Researcher: The target is a DUF2853 family protein: MGKRDDLIAHYAEDLRNKCGIEPDMDLLTKVTIGCGPAIYDADASTVAGSQEHELETVKNNFLVKKLGLSDGPELMDAINSVIETYGKSERNKYRAVVYYMLTKHFGKESVYG

The starting design is an antibody Fv: VH: QVQLQESGPGLVKPSETLSLTCTVSGFQISRNYRHWVRQAPGKGLEWLGVISFIGITDYNTPFTSRLTISVDTSKNQFSLKLSSVTAADTAVYYCARQRELAFDHWGQGTLVTVSS VL: EIVLTQSPDFQSVTPKEKVTITCRASQSDIDDLHWYQQKPDQSPKLLIKHASTRESGIPSRFSGSGSGTDFTLTINSLEAEDAATYYCQQSDDSSDTFGQGTKLEIK

Computed backbone of the complex, before any changes:
Amino acid sequence: MGKRDDLIAHYAEDLRNKCGIEPDMDLLTKVTIGCGPAIYDADASTVAGSQEHELETVKNNFLVKKLGLSDGPELMDAINSVIETYGKSERNKYRAVVYYMLTKHFGKESVYG
Amino acid sequence: QVQLQESGPGLVKPSETLSLTCTVSGFQISRNYRHWVRQAPGKGLEWLGVISFIGITDYNTPFTSRLTISVDTSKNQFSLKLSSVTAADTAVYYCARQRELAFDHWGQGTLVTVSS
Amino acid sequence: EIVLTQSPDFQSVTPKEKVTITCRASQSDIDDLHWYQQKPDQSPKLLIKHASTRESGIPSRFSGSGSGTDFTLTINSLEAEDAATYYCQQSDDSSDTFGQGTKLEIK
Repeated sequence: MGKRDDLIAHYAEDLRNKCGIEPDMDLLTKVTIGCGPAIYDADASTVAGSQEHELETVKNNFLVKKLGLSDGPELMDAINSVIETYGKSERNKYRAVVYYMLTKHFGKESVYG
Repeated sequence: QVQLQESGPGLVKPSETLSLTCTVSGFQISRNYRHWVRQAPGKGLEWLGVISFIGITDYNTPFTSRLTISVDTSKNQFSLKLSSVTAADTAVYYCARQRELAFDHWGQGTLVTVSS
Repeated sequence: EIVLTQSPDFQSVTPKEKVTITCRASQSDIDDLHWYQQKPDQSPKLLIKHASTRESGIPSRFSGSGSGTDFTLTINSLEAEDAATYYCQQSDDSSDTFGQGTKLEIK
């Protein structure tokens, strides 16, 4: 049992209990691997939903760059929807969980093979 | 400005429990992996275990039956208990912060001697 | 369990020389390896993280390289203050372990 597997299990519980989603564990694993070593730091592995700069980073670095989406208002609308689903008051919105939901929202699972 | 400091008794009798606390300032311990490492006199570094920021512990195999790592977030502290100690447990004990898998900050270390 | 074996255990070195310390992992699934310096009666100090990235404040004479099972710490022009014991440390899925250490002394 490793540090990454512990985190993936924790993300799966957030998807179930806070987001109401039964996760595709294969996709969640691939999304988590794609987040890189930042997952091993609580601050770097979370998204502050009240910080516009953090949300723009998700848009630019993940949605546009990683998922290959064209920039437009629907990108920020989706990010805000995911933040609302996770729960506005949730202090630990994990990047992997946010990225998982966005990948599903835009139907971009194929980016992860 | 990031500081870790070990505290606890410097002398422990054989068969008793070694108990140490690491007090942290300059960051919140609930946001990082937190470790205990020890060094017997004249020997190398020995990793003892970790508690993750999601509260999961992992211990080096020889210590799994004797070691407990716990956290008190309200005091910005984490602790080590090692039961059933012998002279072989005499060592300098360090607490350390891990960020992105590297131990970037260490406490000053505290010598614990196991002797009757 | 992953065992890290350093070479040499001990080396007496002359100032200005190039010193190379190796760390060999027992398994090839090491993704992340770090190097530490420990001077007598001091806590360990992070030198190199992620095999090759120098920590802030570390002199440029220190460098790291390697991948897979074979990793190297290099001191390109040894200074007297570099007399210390050096440890490699791996962090993988399940454990964090240290090499046995390499002690450098100045001739």

How does it sit?

Modeller: Every structure and outcome here is a model's prediction, untested by experiment. H: and L: mark the antibody's heavy and light chains, target residues have no prefix, and numbering is sequential along each chain.

H:F53 rests against L7 and Y40 through A42, with H:I54 on the helix bearing D6, L7 and H10. H:Y33 and H:L101 both meet K3 and Y40. Salt bridges join H:R31 to D43, H:R99 to D41 and L:D96 to K3. This is our working design until a trial improves on it.

Researcher: What comes of H:F53T, H:I54F, L:S94A and L:D96N?

Modeller: Predicted affinity falls sharply, and no reliable pose emerges. Threonine removes the ring against Y40, and asparagine removes the charge paired with K3. Either could matter, but neither is isolated.

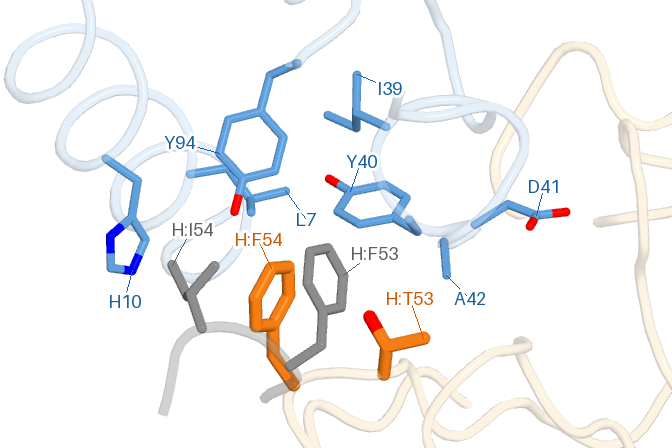
H:F53T and H:I54F near L7, H10 and Y40, with old side chains gray, new ones orange and target residues blue. Each close-up shows one of several predicted models, with close polar atoms joined by dashes; the text goes by what most predictions agree on, which may be fewer bonds.

Researcher: And H:Q98K with H:L101W?

Modeller: The calculation strongly disfavors them and cannot place the antibody confidently. Lysine may repel K3, which H:Q98 grazes, while tryptophan may crowd leucine's spot against K3 and Y40.

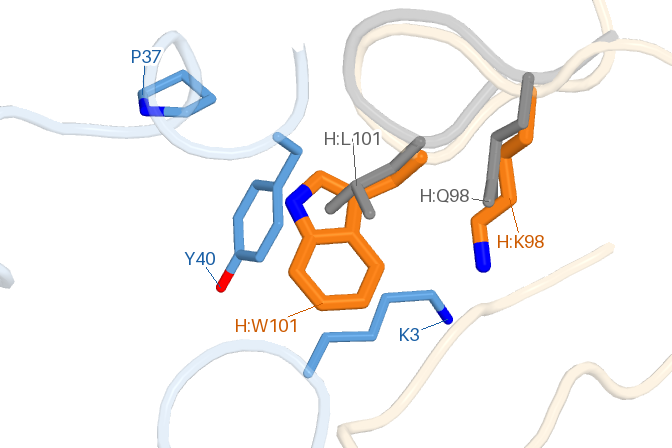
H:L101W and H:Q98K, overlaid on the earlier pose, near K3, P37 and Y40.

Researcher: What about H:R31N, H:F53I, H:R99Y and L:D93T?

Modeller: By the model, this is much less likely to bind. Its pose is uncertain, but losing the arginines that pair with D43 and D41 is a plausible cause.

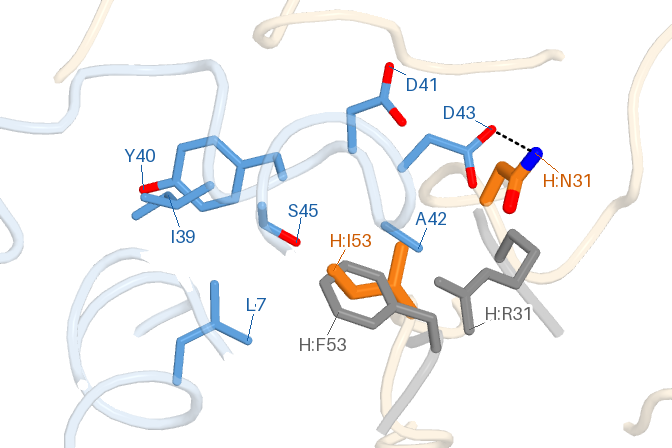
H:F53I and H:R31N near Y40, D41, A42 and D43.

Researcher: Suppose H:F53I comes with H:D58L and L:S95D.

Modeller: Predicted affinity falls, with no dependable pose. H:D58 and L:S95 hardly reach the target, so suspicion rests on branched isoleucine replacing the flat ring against L7 and Y40.

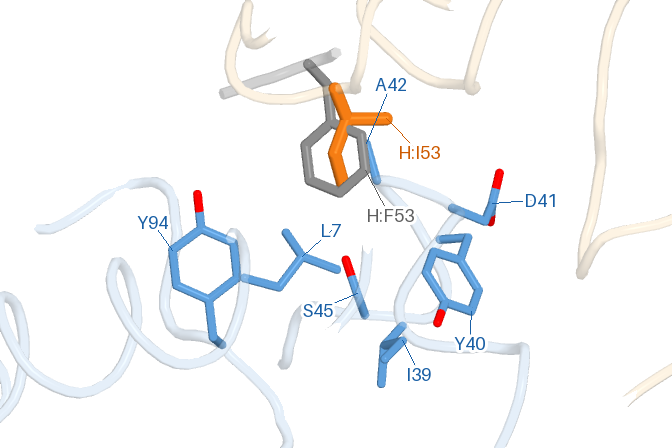
H:F53I near L7, Y40 and A42.

Researcher: How do H:F53Y and H:D58Y fare?

Modeller: Predicted affinity rises, and both enter the working design. H:Y53 keeps the ring's contacts and adds hydrogen bonds to S45 and the I39 backbone. Where aspartate only brushes M1, H:Y58 lies against K3 and hydrogen-bonds to D6. H:E100 also gains contact with A38. Either tyrosine could account for the gain.

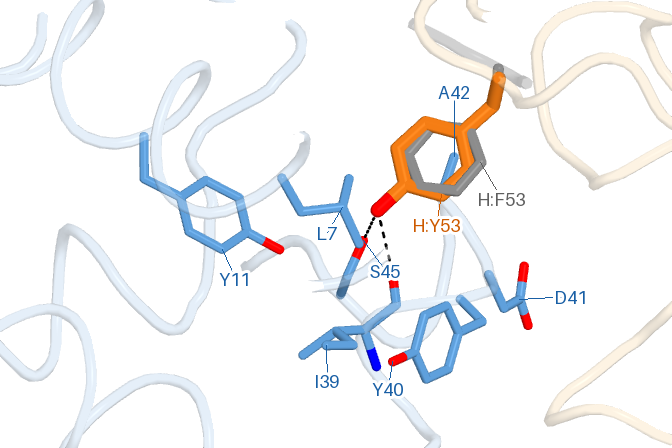
H:F53Y near L7, I39, Y40 and S45.

Researcher: What follows from H:I56K, H:Q98D, L:D32Y and L:D93I?

Modeller: The calculation favors the set, so all four carry forward. L:Y32 settles against P37, which aspartate only skims, and aromatic rings generally suit proline. H:K56 still meets D6, L:I93 retains the G2 contact and backbone hydrogen bond with K3, and H:D98 loses a faint touch on Y40. The proline contact is the visible gain, though its share is unknown.

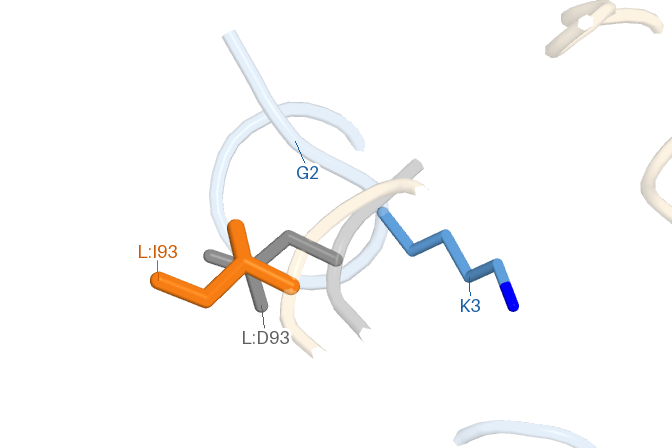
L:D93I beside G2 and K3.

Researcher: And H:K56V, H:E100D and L:Y32G?

Modeller: Predicted affinity falls steeply. Glycine gives up P37, valine scarcely reaches D6, and the shorter H:D100 keeps P37 but loses A38. H:L101 picks up P37, apparently too little to offset the thinner packing.

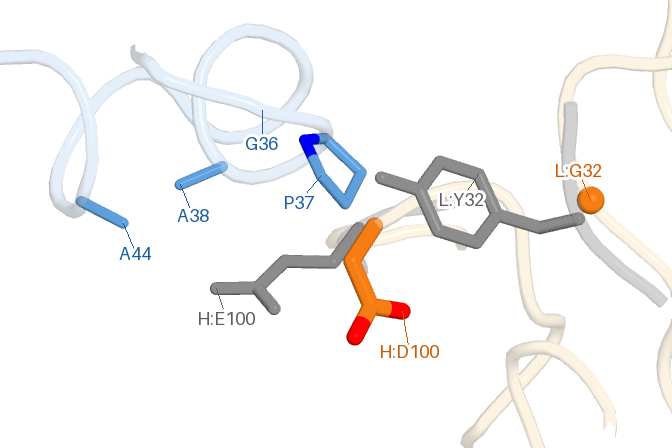
H:E100D and L:Y32G near G36, P37 and A38.

Researcher: What about H:Y53K, H:I54F and H:Y58W?

Modeller: They are heavily disfavored by the calculation, which finds no trustworthy pose. Both hydrogen-bonding tyrosines disappear, and phenylalanine may fit poorly against D6, L7 and H10.

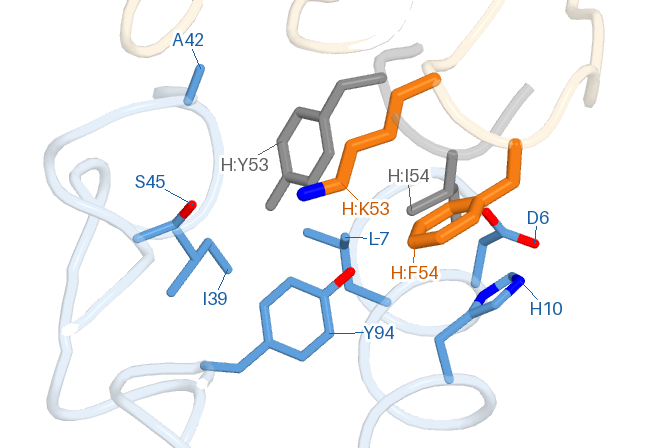
H:Y53K and H:I54F near L7, H10, I39 and S45.

Researcher: Take H:I54V, H:E100D, L:Y32N and L:H50L.

Modeller: The model makes binding far less likely and leaves the placement unresolved. The edits remove both light-chain rings against P37 and shorten side chains touching H10 and A38, so several packing losses may add up.

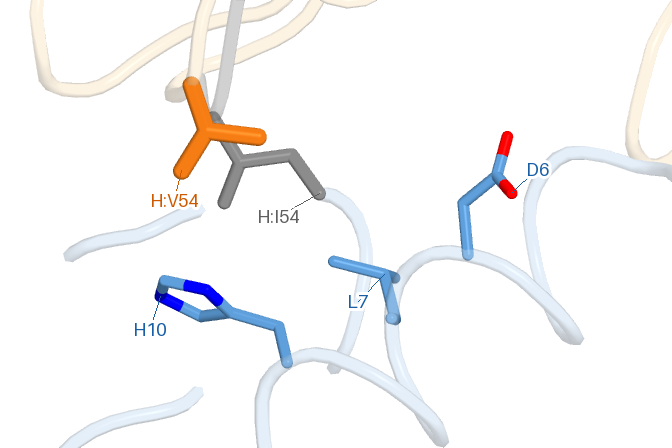
H:I54V, overlaid on the earlier pose, near D6, L7 and H10.

Researcher: How about H:Y33M with H:Y58D?

Modeller: Predicted affinity is about level, and the working design stays. Methionine keeps Y40 and trades K3 for L7. H:D58 keeps G2 but loses K3 and the D6 hydrogen bond, putting its negative charge near D6. New contacts, H:V50 with K3 and L:I93 with R4, may compensate.

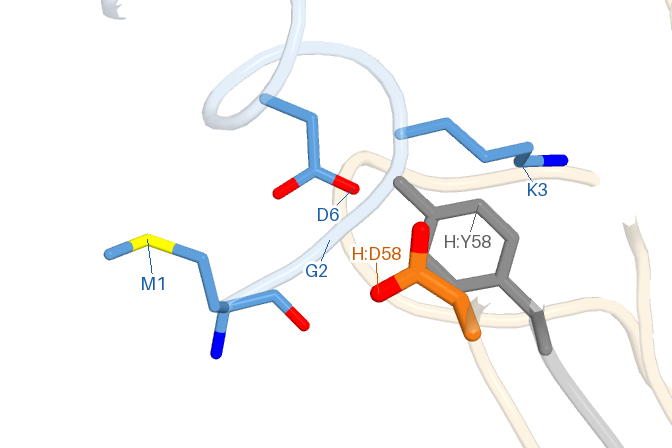
H:Y58D near G2, K3 and D6.

Researcher: What of H:R31A, H:Y58E, H:E100D and L:H50L?

Modeller: Predicted affinity falls a long way, with no credible pose. Alanine cannot reproduce arginine's salt bridge to D43 or its reach to N92. The other edits alter residues touching D6, P37 and A38, so the cause may be shared.

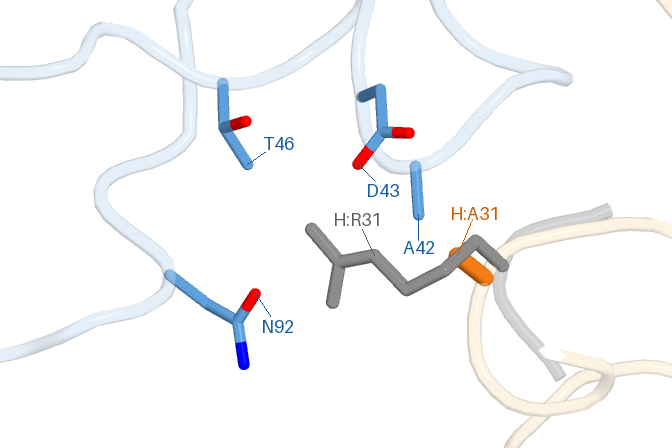
H:R31A, overlaid on the earlier pose, near A42, D43 and N92.

Researcher: What do H:Y53F, L:Y32F and L:S94Y do?

Modeller: Binding becomes less likely, by the model. H:F53 loses the hydrogen bonds to I39 and S45, whereas L:F32 retains P37, L:Y94 gains packing against M1 and G2, and L:I93 picks up R4. That points to the H:Y53 hydroxyl as useful, without isolating it.

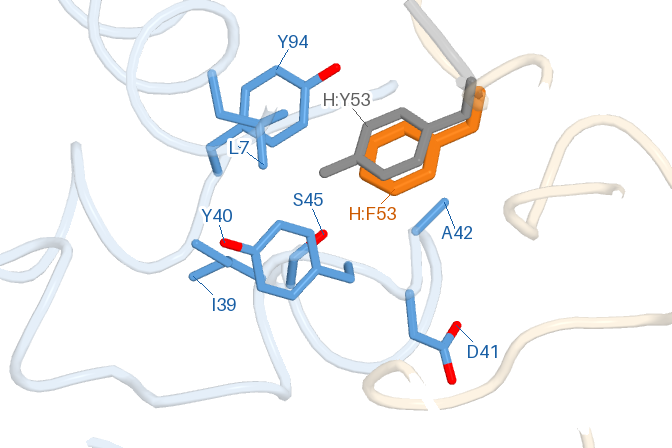
H:Y53F near I39, Y40 and S45.

Researcher: And H:N32Y, H:Y33F and H:F103I?

Modeller: Predicted affinity rises, and all three join the working design. Asparagine by now only grazes D41, while the longer H:Y32 rests on it and hydrogen-bonds to D43. H:F33 holds K3 and Y40 without a hydroxyl, and H:R31 adds a bond to the A42 backbone. H:103 has no stable target contact either way, so its part is unexplained.

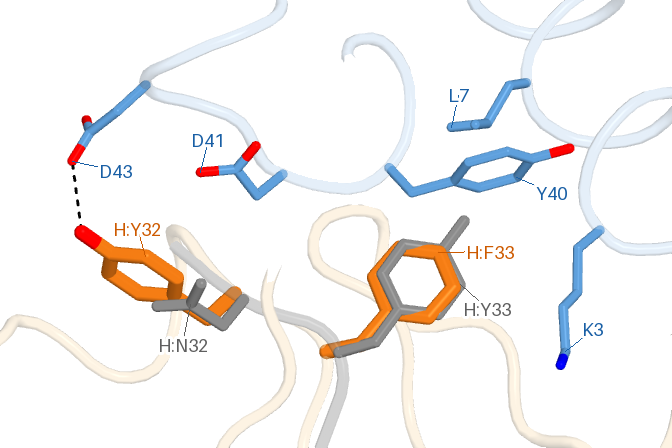
H:Y33F and H:N32Y near K3, Y40, D41 and D43.

Researcher: What happens with H:Y32F, L:S94R and L:D96G?

Modeller: The calculation strongly disfavors them. Phenylalanine loses the D43 hydrogen bond and most contact with D41, and glycine abolishes the K3 salt bridge. L:R94 reaches M1 and L:S95 gains a backbone hydrogen bond to K3, seemingly poor substitutes.

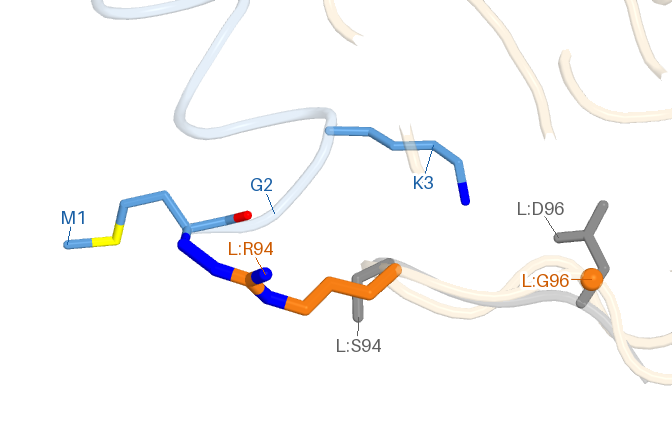
L:S94R and L:D96G near M1, G2 and K3.

Researcher: Consider H:R31Y, H:I54Y and H:L101W.

Modeller: This variant is far less likely to bind, by the model, and has no settled pose. It gives up the charge paired with D43, and larger rings may crowd the H10 helix and Y40.

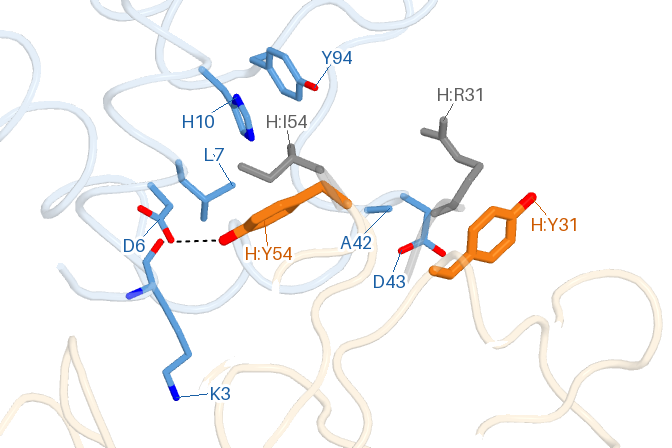
H:R31Y and H:I54Y near L7, H10, A42 and D43.

Researcher: What about H:I54A with L:S94T?

Modeller: Predicted affinity falls. Alanine loses D6, L7 and H10, while L:94 remains marginal, making H:I54A the likelier cause. H:R31 and H:Y32 also lose contacts. New salt bridges, H:K56 to D6 and L:D31 to R4, apparently fail to compensate.

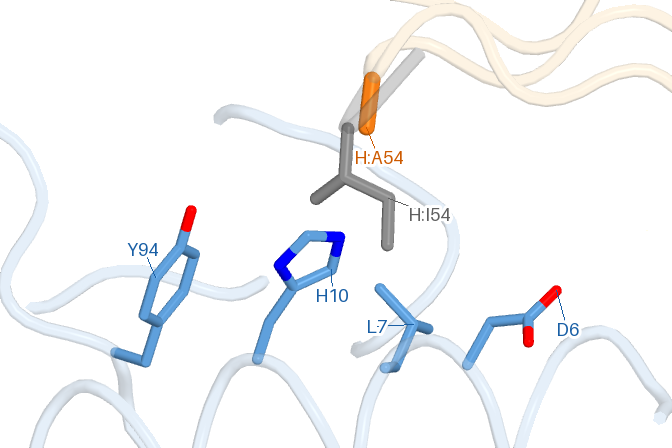
H:I54A near D6, L7 and H10.

Researcher: And H:Q28S with H:I29V?

Modeller: Predicted affinity is essentially unchanged, so neither is kept. Neither position steadily touches the target, before or after.

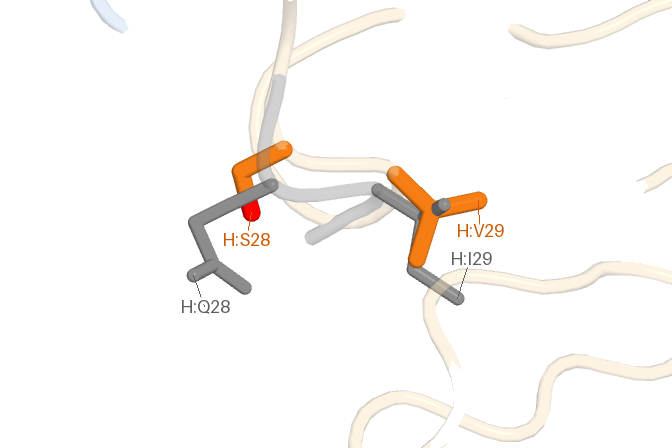
H:Q28S and H:I29V, with no target residue close enough to draw.

Researcher: How do H:F33D, H:K56Y, L:R54L and L:I93D fare?

Modeller: Predicted affinity falls sharply. H:D33 loses K3 and scarcely meets Y40, while L:D93 loses G2 and the backbone bond with K3. H:Y56 still meets D6, and L:54 stays off the interface. H:R31 and H:I54 lose contacts too, suggesting a wider loosening.

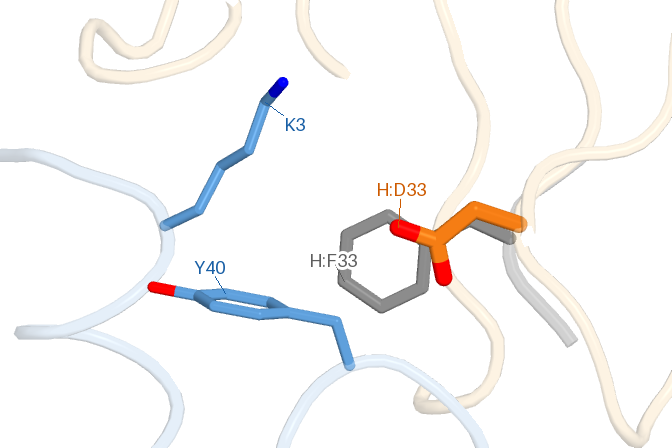
H:F33D near K3 and Y40.

Researcher: Which design is best overall?

Modeller: The one carrying H:N32Y, H:Y33F, H:F53Y, H:I56K, H:D58Y, H:Q98D, H:F103I, L:D32Y and L:D93I. The calculation favors it greatly over the start and is confident in its interface.

Its sequence is: VH: QVQLQESGPGLVKPSETLSLTCTVSGFQISRYFRHWVRQAPGKGLEWLGVISYIGKTYYNTPFTSRLTISVDTSKNQFSLKLSSVTAADTAVYYCARDRELAIDHWGQGTLVTVSS VL: EIVLTQSPDFQSVTPKEKVTITCRASQSDIDYLHWYQQKPDQSPKLLIKHASTRESGIPSRFSGSGSGTDFTLTINSLEAEDAATYYCQQSDISSDTFGQGTKLEIK

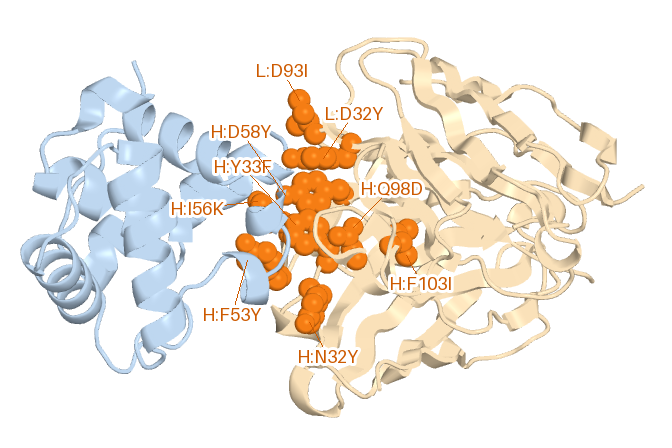
The whole final complex, with the target pale blue, the binder pale orange and side chains that differ from the start as orange spheres.

Researcher: What does this target want from a binder?

Modeller: The edits come in groups, so single-position preferences are inferences. The predictions favor tyrosine at H:53, its ring against L7 and Y40 and its hydroxyl reaching I39 and S45. They favor arginines at H:31 and H:99 and tyrosine at H:32 for the acidic D41 and D43, and aspartate at L:96 for K3.

For packing, they favor isoleucine at H:54, a ring or possibly methionine at H:33, leucine at H:101, rings at L:32 and L:50 against P37, and glutamate's reach at H:100. H:58 appears more tolerant, as do H:28 and H:29.

The calculation disfavors variants that remove those salt bridges, strip the hydroxyl from H:Y53 or H:Y32, shrink or enlarge H:I54, put tryptophan at H:101 or aspartate at H:33, or thin the packing around P37.